Designing a minibinder against a streptococcal galactose-specific IIA component

A phenylalanine on a loop stands out at this site on the galactose-specific IIA component of the Streptococcus PTS system. The site also includes a methionine-isoleucine pair on another loop and a helix bearing nonpolar side chains. The binder is a helical protein of 67 residues. Every structure and binding effect here is computed, and none is measured.

Target: MFPNILFTEARTQPELFDLVASHLEKVGYVTQEYHQALVEREVVFPTGLKVDLKDGSDILYAAIPHTETKYCLVDQVVYVRNSQALTFKHMINPEEDCLVTDFFFIINSQNEGQTTILSNLITFFITKGNLSYLASLKDDKQAISNYLIEKGVFQHD

Starting binder: QESEKEKRVRELREKVEEIIDEISKKSGGKSRERILEYLESILKDEKFDDADEEALKIAIKILLLNQ

Structure prediction before any mutation:
Amino acid sequence: MFPNILFTEARTQPELFDLVASHLEKVGYVTQEYHQALVEREVVFPTGLKVDLKDGSDILYAAIPHTETKYCLVDQVVYVRNSQALTFKHMINPEEDCLVTDFFFIINSQNEGQTTILSNLITFFITKGNLSYLASLKDDKQAISNYLIEKGVFQHD
Amino acid sequence: QESEKEKRVRELREKVEEIIDEISKKSGGKSRERILEYLESILKDEKFDDADEEALKIAIKILLLNQ
């Protein structure tokens, strides 16, 4: 069972958030208020990332949707891969679009935990080859889980 | 007299300011205030002026990724 890995076929950001929030509520990770909080926060603080290592590597995109801690019941990162790219706004330059297929939902119930999660995620994104290797694992949830644990993105048991 | 820890924090703050300036110039005017508001939100409301060494290091990573 891999509650922290989800493959979706959403056509829009609202559809993605509906599917993922429903899953997160079902597995007991978030409160029922989480979905609305997620939607509202993304409007104010977009989470799209452009990963350009400026070393000849392909430019890749990711997003890190998250909410305030009061909507979270556990401390987990949930990896979602969507079948098609979805437009997210860039976190620093909201006029810029990010075409994202790989989403890392941060579920964090502790005030002091998000800094560590964020550091591990950013380090993962800026390390050459990590995002492309993750994509190469296709739908092998066990391999994806093992890899993300190894890279510090998922917590150990 | 400035301790070694205080020197490291000051140098990290200076680096953050340098990168924010670079982003603002390149983006045609993204405000410093918008960038700081985002950093404070993602670092769980820790004010930049009060940010400790670890928060500043993460801020630099985020800013460089978005440069």

Initially, the binder's second helix lies against target F45, M91 and I92, and its third helix meets target L118, I122 and I126. The loop between them reaches target N111 and Q114. Mutations always refer to the binder, and each design is built on and compared with the best design so far.

Given I23L+E37I+L43I, the binder is predicted to bind far less readily, so the starting design stays. Binder E37 rests on target F45, while binder I23 and L43 only graze target I92 and L118. The variant has no reliable pose, and the old contacts don't single out a culprit.

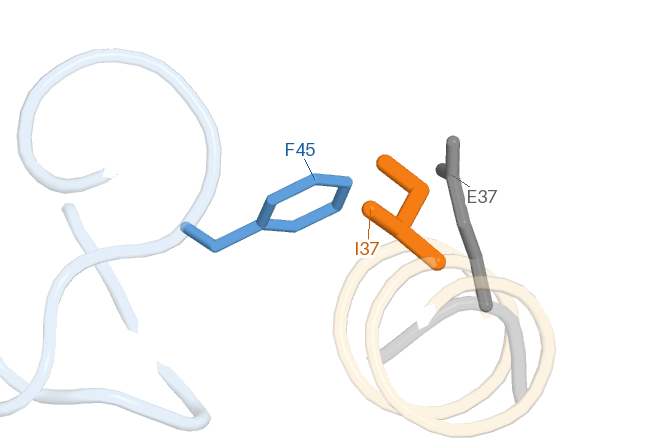
E37I beside target F45, with the old side chain gray, the new one orange and target residues blue. Here and below, any dashes link polar atoms that lie close in one sampled model; the description keeps to bonds found in a majority of the models.

Carrying Y38R+L43F+Q67L, the modelled complex appears more stable, and all three mutations go forward. In helix 2, R38 gives up the tyrosine's contact with target F45 and its hydrogen bond to the backbone of target P46, but keeps target M91 and I92 and adds P94. The larger F43 presses on target L118, plausibly filling space the leucine left. Binder L67 retains the backbone hydrogen bond to target K54. The pose also shifts, separating binder K26 from the like charge of target K54, so no single mutation gets the credit.

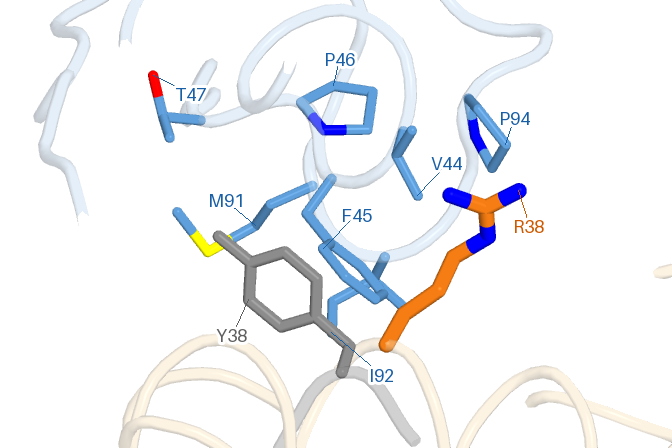
Y38R with target F45, P46, M91, I92 and P94.

With L39A+I58Y+K61Y, the binder is expected to bind far less tightly, and no dependable pose emerges. Alanine shortens the side chain that meets target I92. The tyrosines replace helix 3 residues lying on target L118, S119, I122 and I126, where two rings may be too bulky.

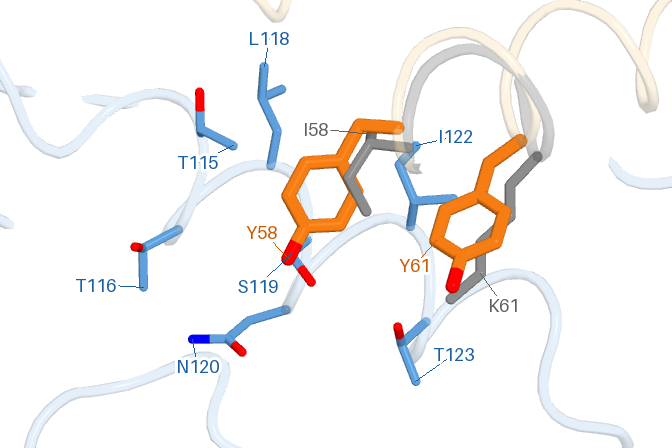
K61Y and I58Y overlaid on the earlier pose, near target L118, S119 and I122.

Following I42L, predicted binding is enhanced, and the leucine is kept. At the end of helix 2, it preserves the contact with target M91 and the backbone hydrogen bond to target Q114, but leaves target L118. The contacts don't explain the gain, though leucine generally suits a helix better than beta-branched isoleucine.

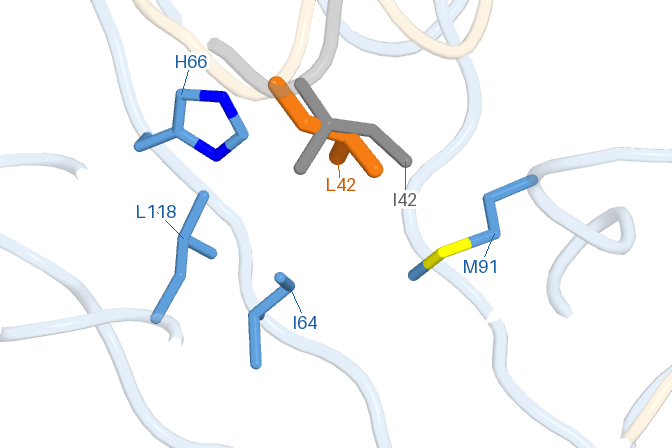
I42L among target I64, H66, M91 and L118.

Swapped into the best design so far, K30L severely impairs predicted binding and is dropped. The lysine, in the loop before helix 2, forms a salt bridge with target E95 that leucine cannot make. That loss may matter in this background, but there is no trustworthy pose to check.

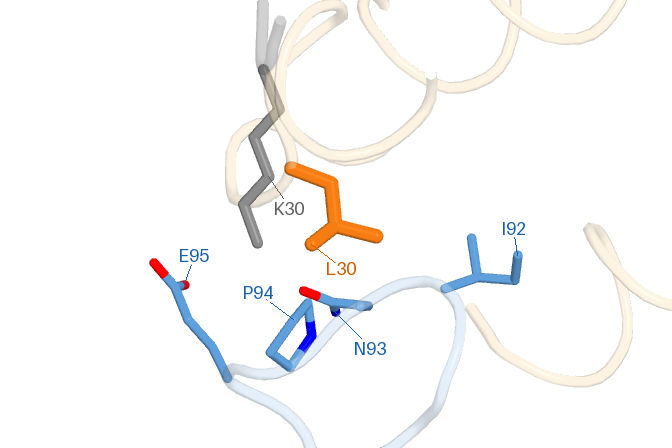
K30L overlaid on the earlier pose, near target N93 and E95.

Given I23V, the binder is predicted to bind about as before, so isoleucine stays. Either side chain only brushes target I92 from helix 1, which probably makes one methyl group unimportant. Contacts move elsewhere, including a new hydrogen bond from binder R38 to the backbone of target V44, without a net benefit.

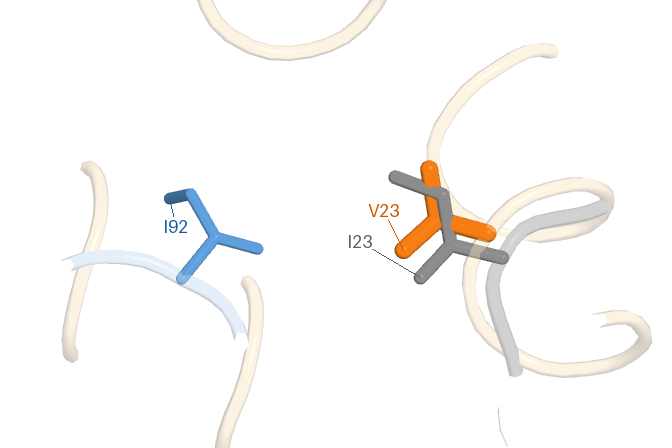
I23V beside target I92.

Carrying R38D+L42P+K44R, the computed complex appears far less stable and has no convincing pose. Aspartate puts a short, charged group where binder R38 lies on target I92 and P94, and proline could distort the backbone that bonds to target Q114. Arginine replaces a loop lysine that bonds to the backbone of target T67 and touches target T69, N108 and Q114. Any of these could contribute.

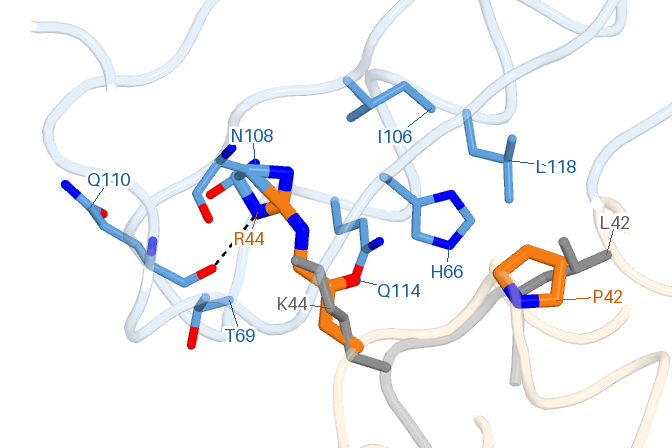
K44R and L42P near target H66, T69, N108 and Q114.

With S41L+K44L+L65M, the binder is expected to bind less tightly, and the mutations are discarded. Binder L41 still meets target F45, but the backbone hydrogen bond to target R41 is gone. Binder L44 finds no lasting partner, as might be expected in polar surroundings. Binder M65 keeps target I126 and trades L49 for V51. The salt bridge to target E95 also disappears.

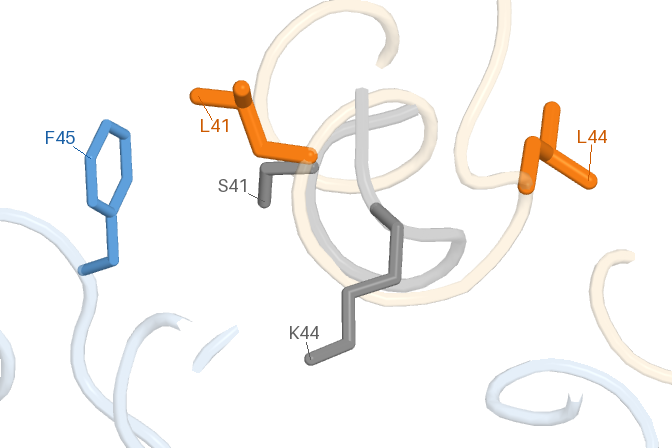
K44L and S41L near target F45, with the old binder overlaid on the new pose.

Following R38L+S41F+N66R, predicted binding is sharply reduced, with no credible pose. Leucine replaces the arginine on target I92 and P94. The other mutations put large side chains where binder S41 meets target F45 and binder N66 meets target H90 and I92, so crowding is one possibility.

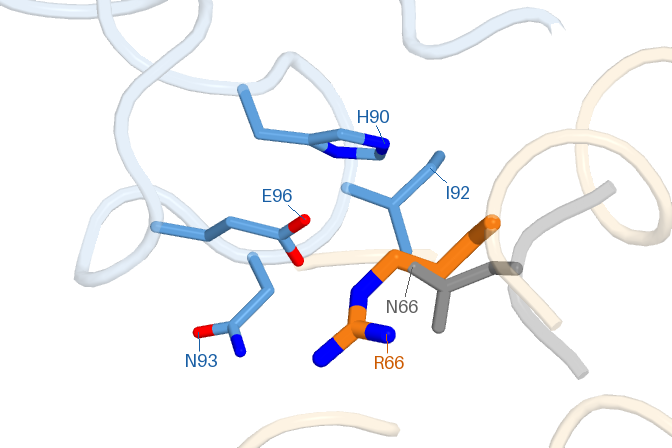
N66R near target H90, I92, N93 and E96.

Swapped in together, K44H+D45N+N66L greatly impair predicted binding. Binder H44 hydrogen bonds to target Q114 but loses target T67 and N108. Neutralizing binder D45 removes an unfavorable approach to target E68, but also a salt bridge with target R41. Binder L66 still touches target H90 and I92, so the visible losses are in the loop.

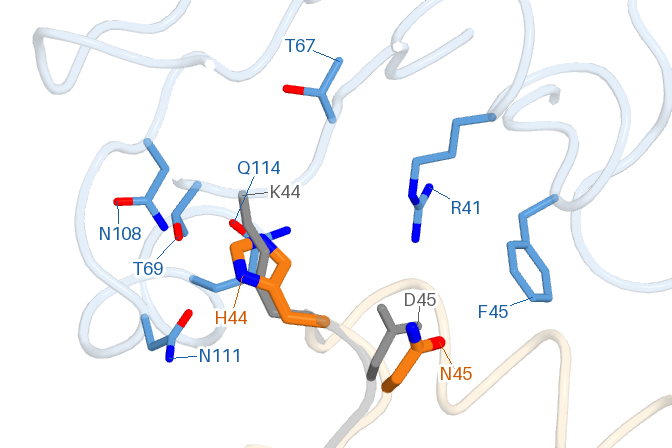
K44H and D45N near target R41, T67, T69 and Q114.

Given F43N+E54Y+N66L, the binder is predicted to bind far less readily, and its placement is uncertain. Asparagine removes the ring lying on target T115 and L118, probably a poor trade against nonpolar surface. Tyrosine adds bulk at target T115, and leucine replaces the polar amide beside target H90.

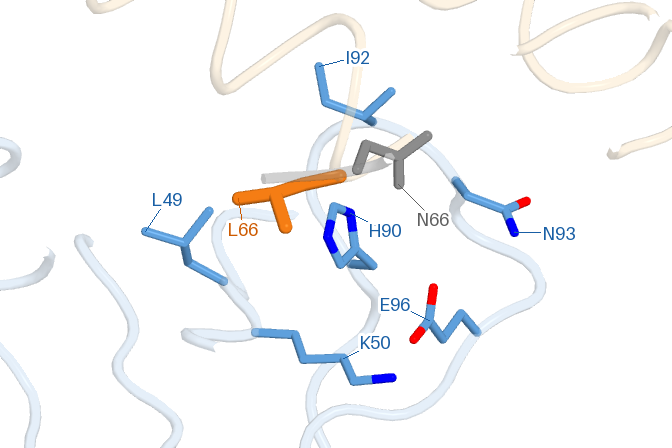
N66L overlaid on the earlier pose, near target H90 and I92.

Carrying K44L alone, the modelled complex appears far less stable, with no reliable pose. Leucine cannot replace the lysine's hydrogen bond to the backbone of target T67. This isolated mutation suggests that the patch around target T69, N108 and Q114 prefers a polar partner.

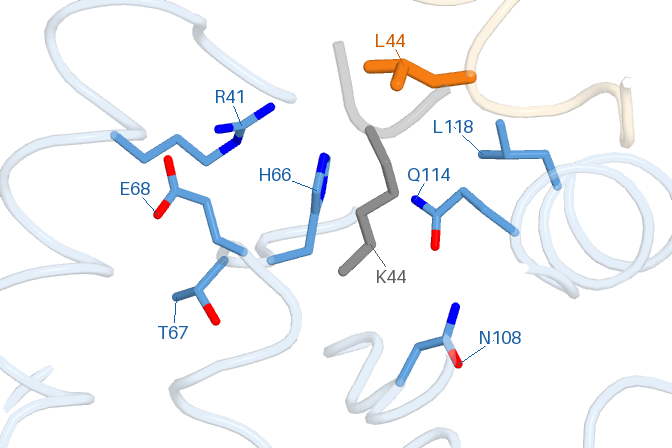
K44L overlaid on the earlier pose, near target T67, N108 and Q114.

With K30E+F43K+E54Q, the binder is expected to bind far less tightly, and again its pose is unresolved. Binder E30 would face the like charge of target E95, and binder K43 would bring a charge to target L118. The change from glutamate to glutamine beside target T115 looks milder, but is not tested alone.

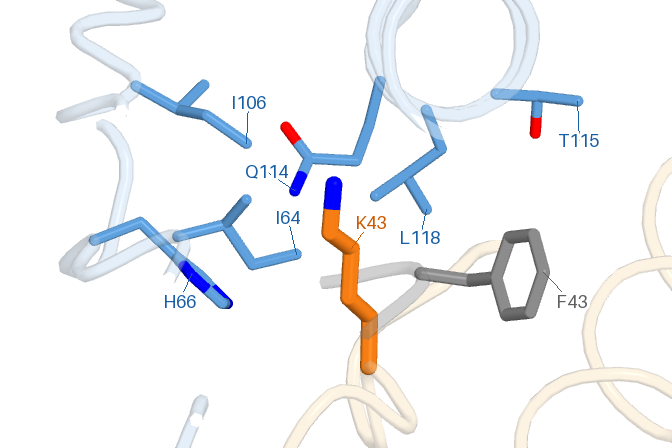
F43K overlaid on the earlier pose, near target I64, T115 and L118.

Following K44R+E54L+A55M, predicted binding drops steeply, leaving no dependable pose. Arginine keeps the lysine's charge, but its broad tip may fit poorly near target T67. The other mutations add hydrophobic surface near target T115, which binder E54 touches and binder A55 only skims.

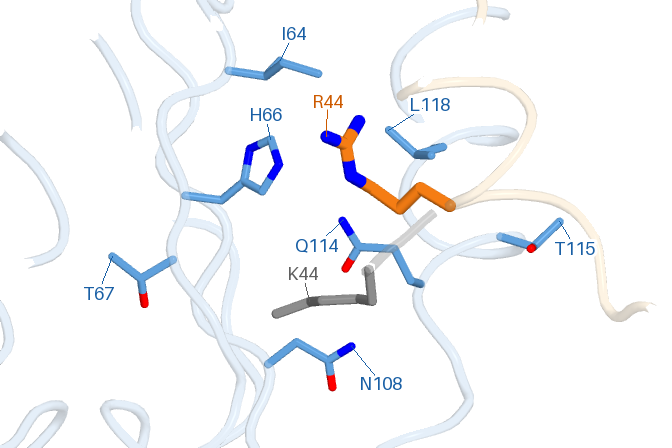
K44R overlaid on the earlier pose, near target T67, N108 and Q114.

Swapped into the best design so far, S27H+K44N+I58V boost predicted binding and are all retained. Binder H27 reaches target N93 with a hydrogen bond, where serine had no stable contact. Binder N44 leaves target T67, hydrogen bonds to target N111 and still touches Q114, suggesting that a small neutral amide can suit this polar patch. Binder V58 keeps target L118 and S119, and the backbone of binder S41 gains a bond to target H66. The individual contributions can't be separated.

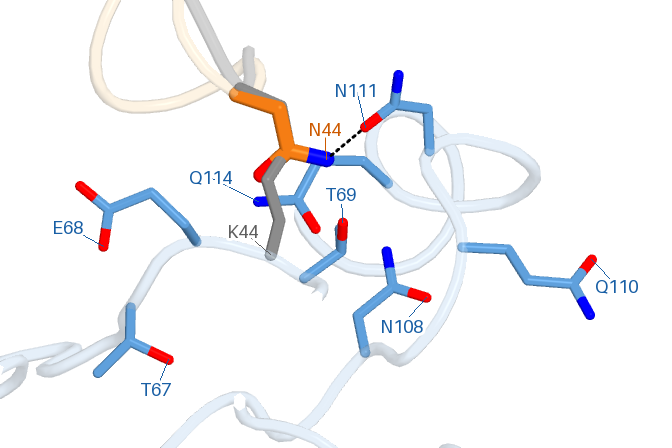
K44N near target T67, N111 and Q114.

Given S31T+R32K+K61T, the binder is predicted to bind less readily, so these mutations are set aside. Binder positions 31 and 32 make no persistent target contact before or after. Binder T61 keeps target I122 and adds I126, yet binder N44 loses its hydrogen bond to target N111. That loss may outweigh the added packing.

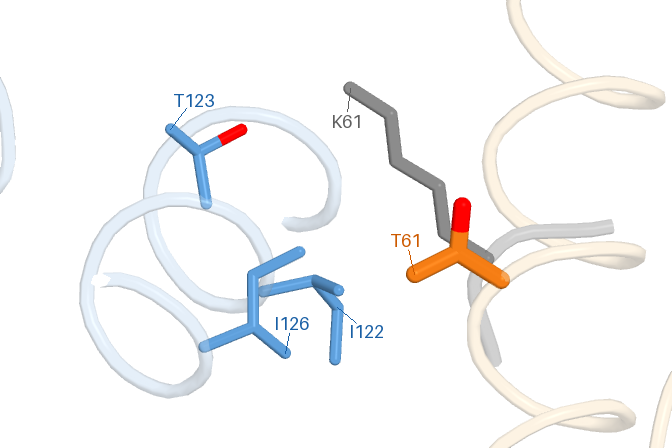
K61T near target I122, T123 and I126.

Carrying K30L+L36I+K61T, the computed complex appears far less stable, without a convincing pose. Leucine removes the salt bridge to target E95, and threonine shortens the side chain on target I122. Binder L36 has no regular target contact, so any effect there is probably through helix 2 itself.

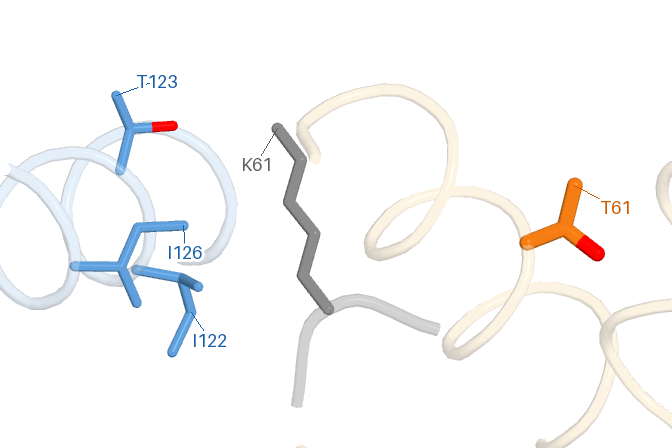
K61T overlaid on the earlier pose, near target I122, T123 and I126.

With E17L+K30L+N66A, the binder is expected to bind more tightly, and all three mutations are kept. Binder position 17 stays off the interface. Binder L30 exchanges the salt bridge with target E95 for packing on target N93, which binder H27 now leaves. Binder A66 gives up target H90, hydrogen bond included, but stays on target I92, where binder I35 and I62 join it. The small alanine may let these side chains settle closer. Since K30L loses on its own earlier, its effect evidently depends on the surrounding sequence.

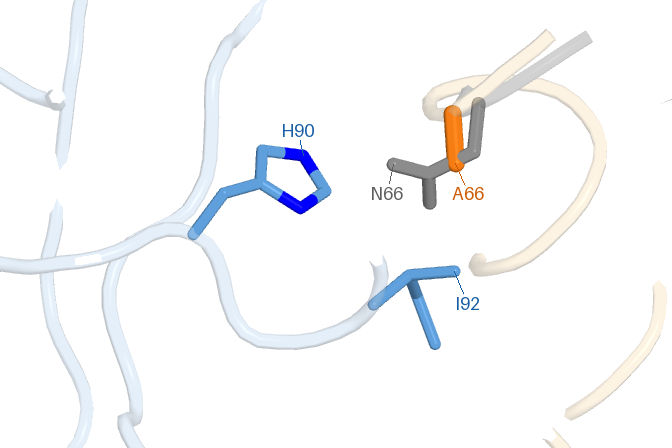
N66A beside target H90 and I92.

This last design is the best overall, with a confidently modelled interface and far better predicted binding than the start.

Final binder: QESEKEKRVRELREKVLEIIDEISKKHGGLSRERILERLESLFNDEKFDDADEEALKVAIKILLLAL

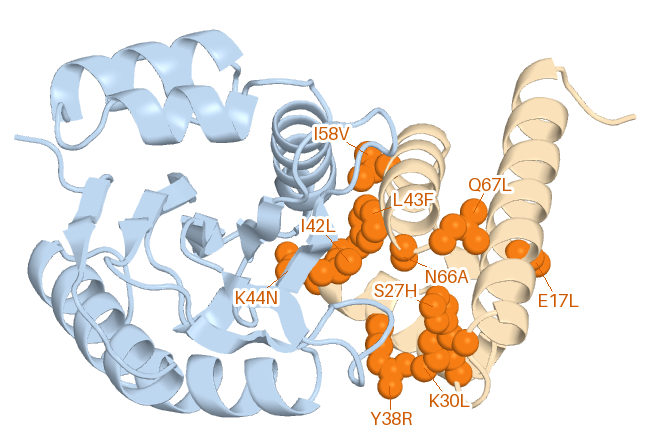
The final complex, with the target pale blue, the binder pale orange and side chains that differ from the start as orange spheres.

The predictions favor a largely nonpolar cluster around target I92, supplied by binder I23, I35, L39, I62, A66 and the long side chain of R38. Next to it, leucine is preferred over isoleucine at binder 42, against target M91. The target helix carrying L118, I122 and I126 is covered by an aromatic ring at binder 43, aliphatic residues at 58, 62 and 65, and the stem of K61. Binder E37 and the small S41 rest on target F45.

At the polar patch, the predictions favor a hydrogen-bonding residue at binder 44, with asparagine reaching target N111 and Q114, and an aspartate at binder 45 facing target R41. The clearest thing to avoid is leucine at 44. Designs with arginine or histidine at 44, polar residues at 43, threonine at 61, or large side chains at 41, 58 or 66 also fare poorly, though these changes only appear in combinations.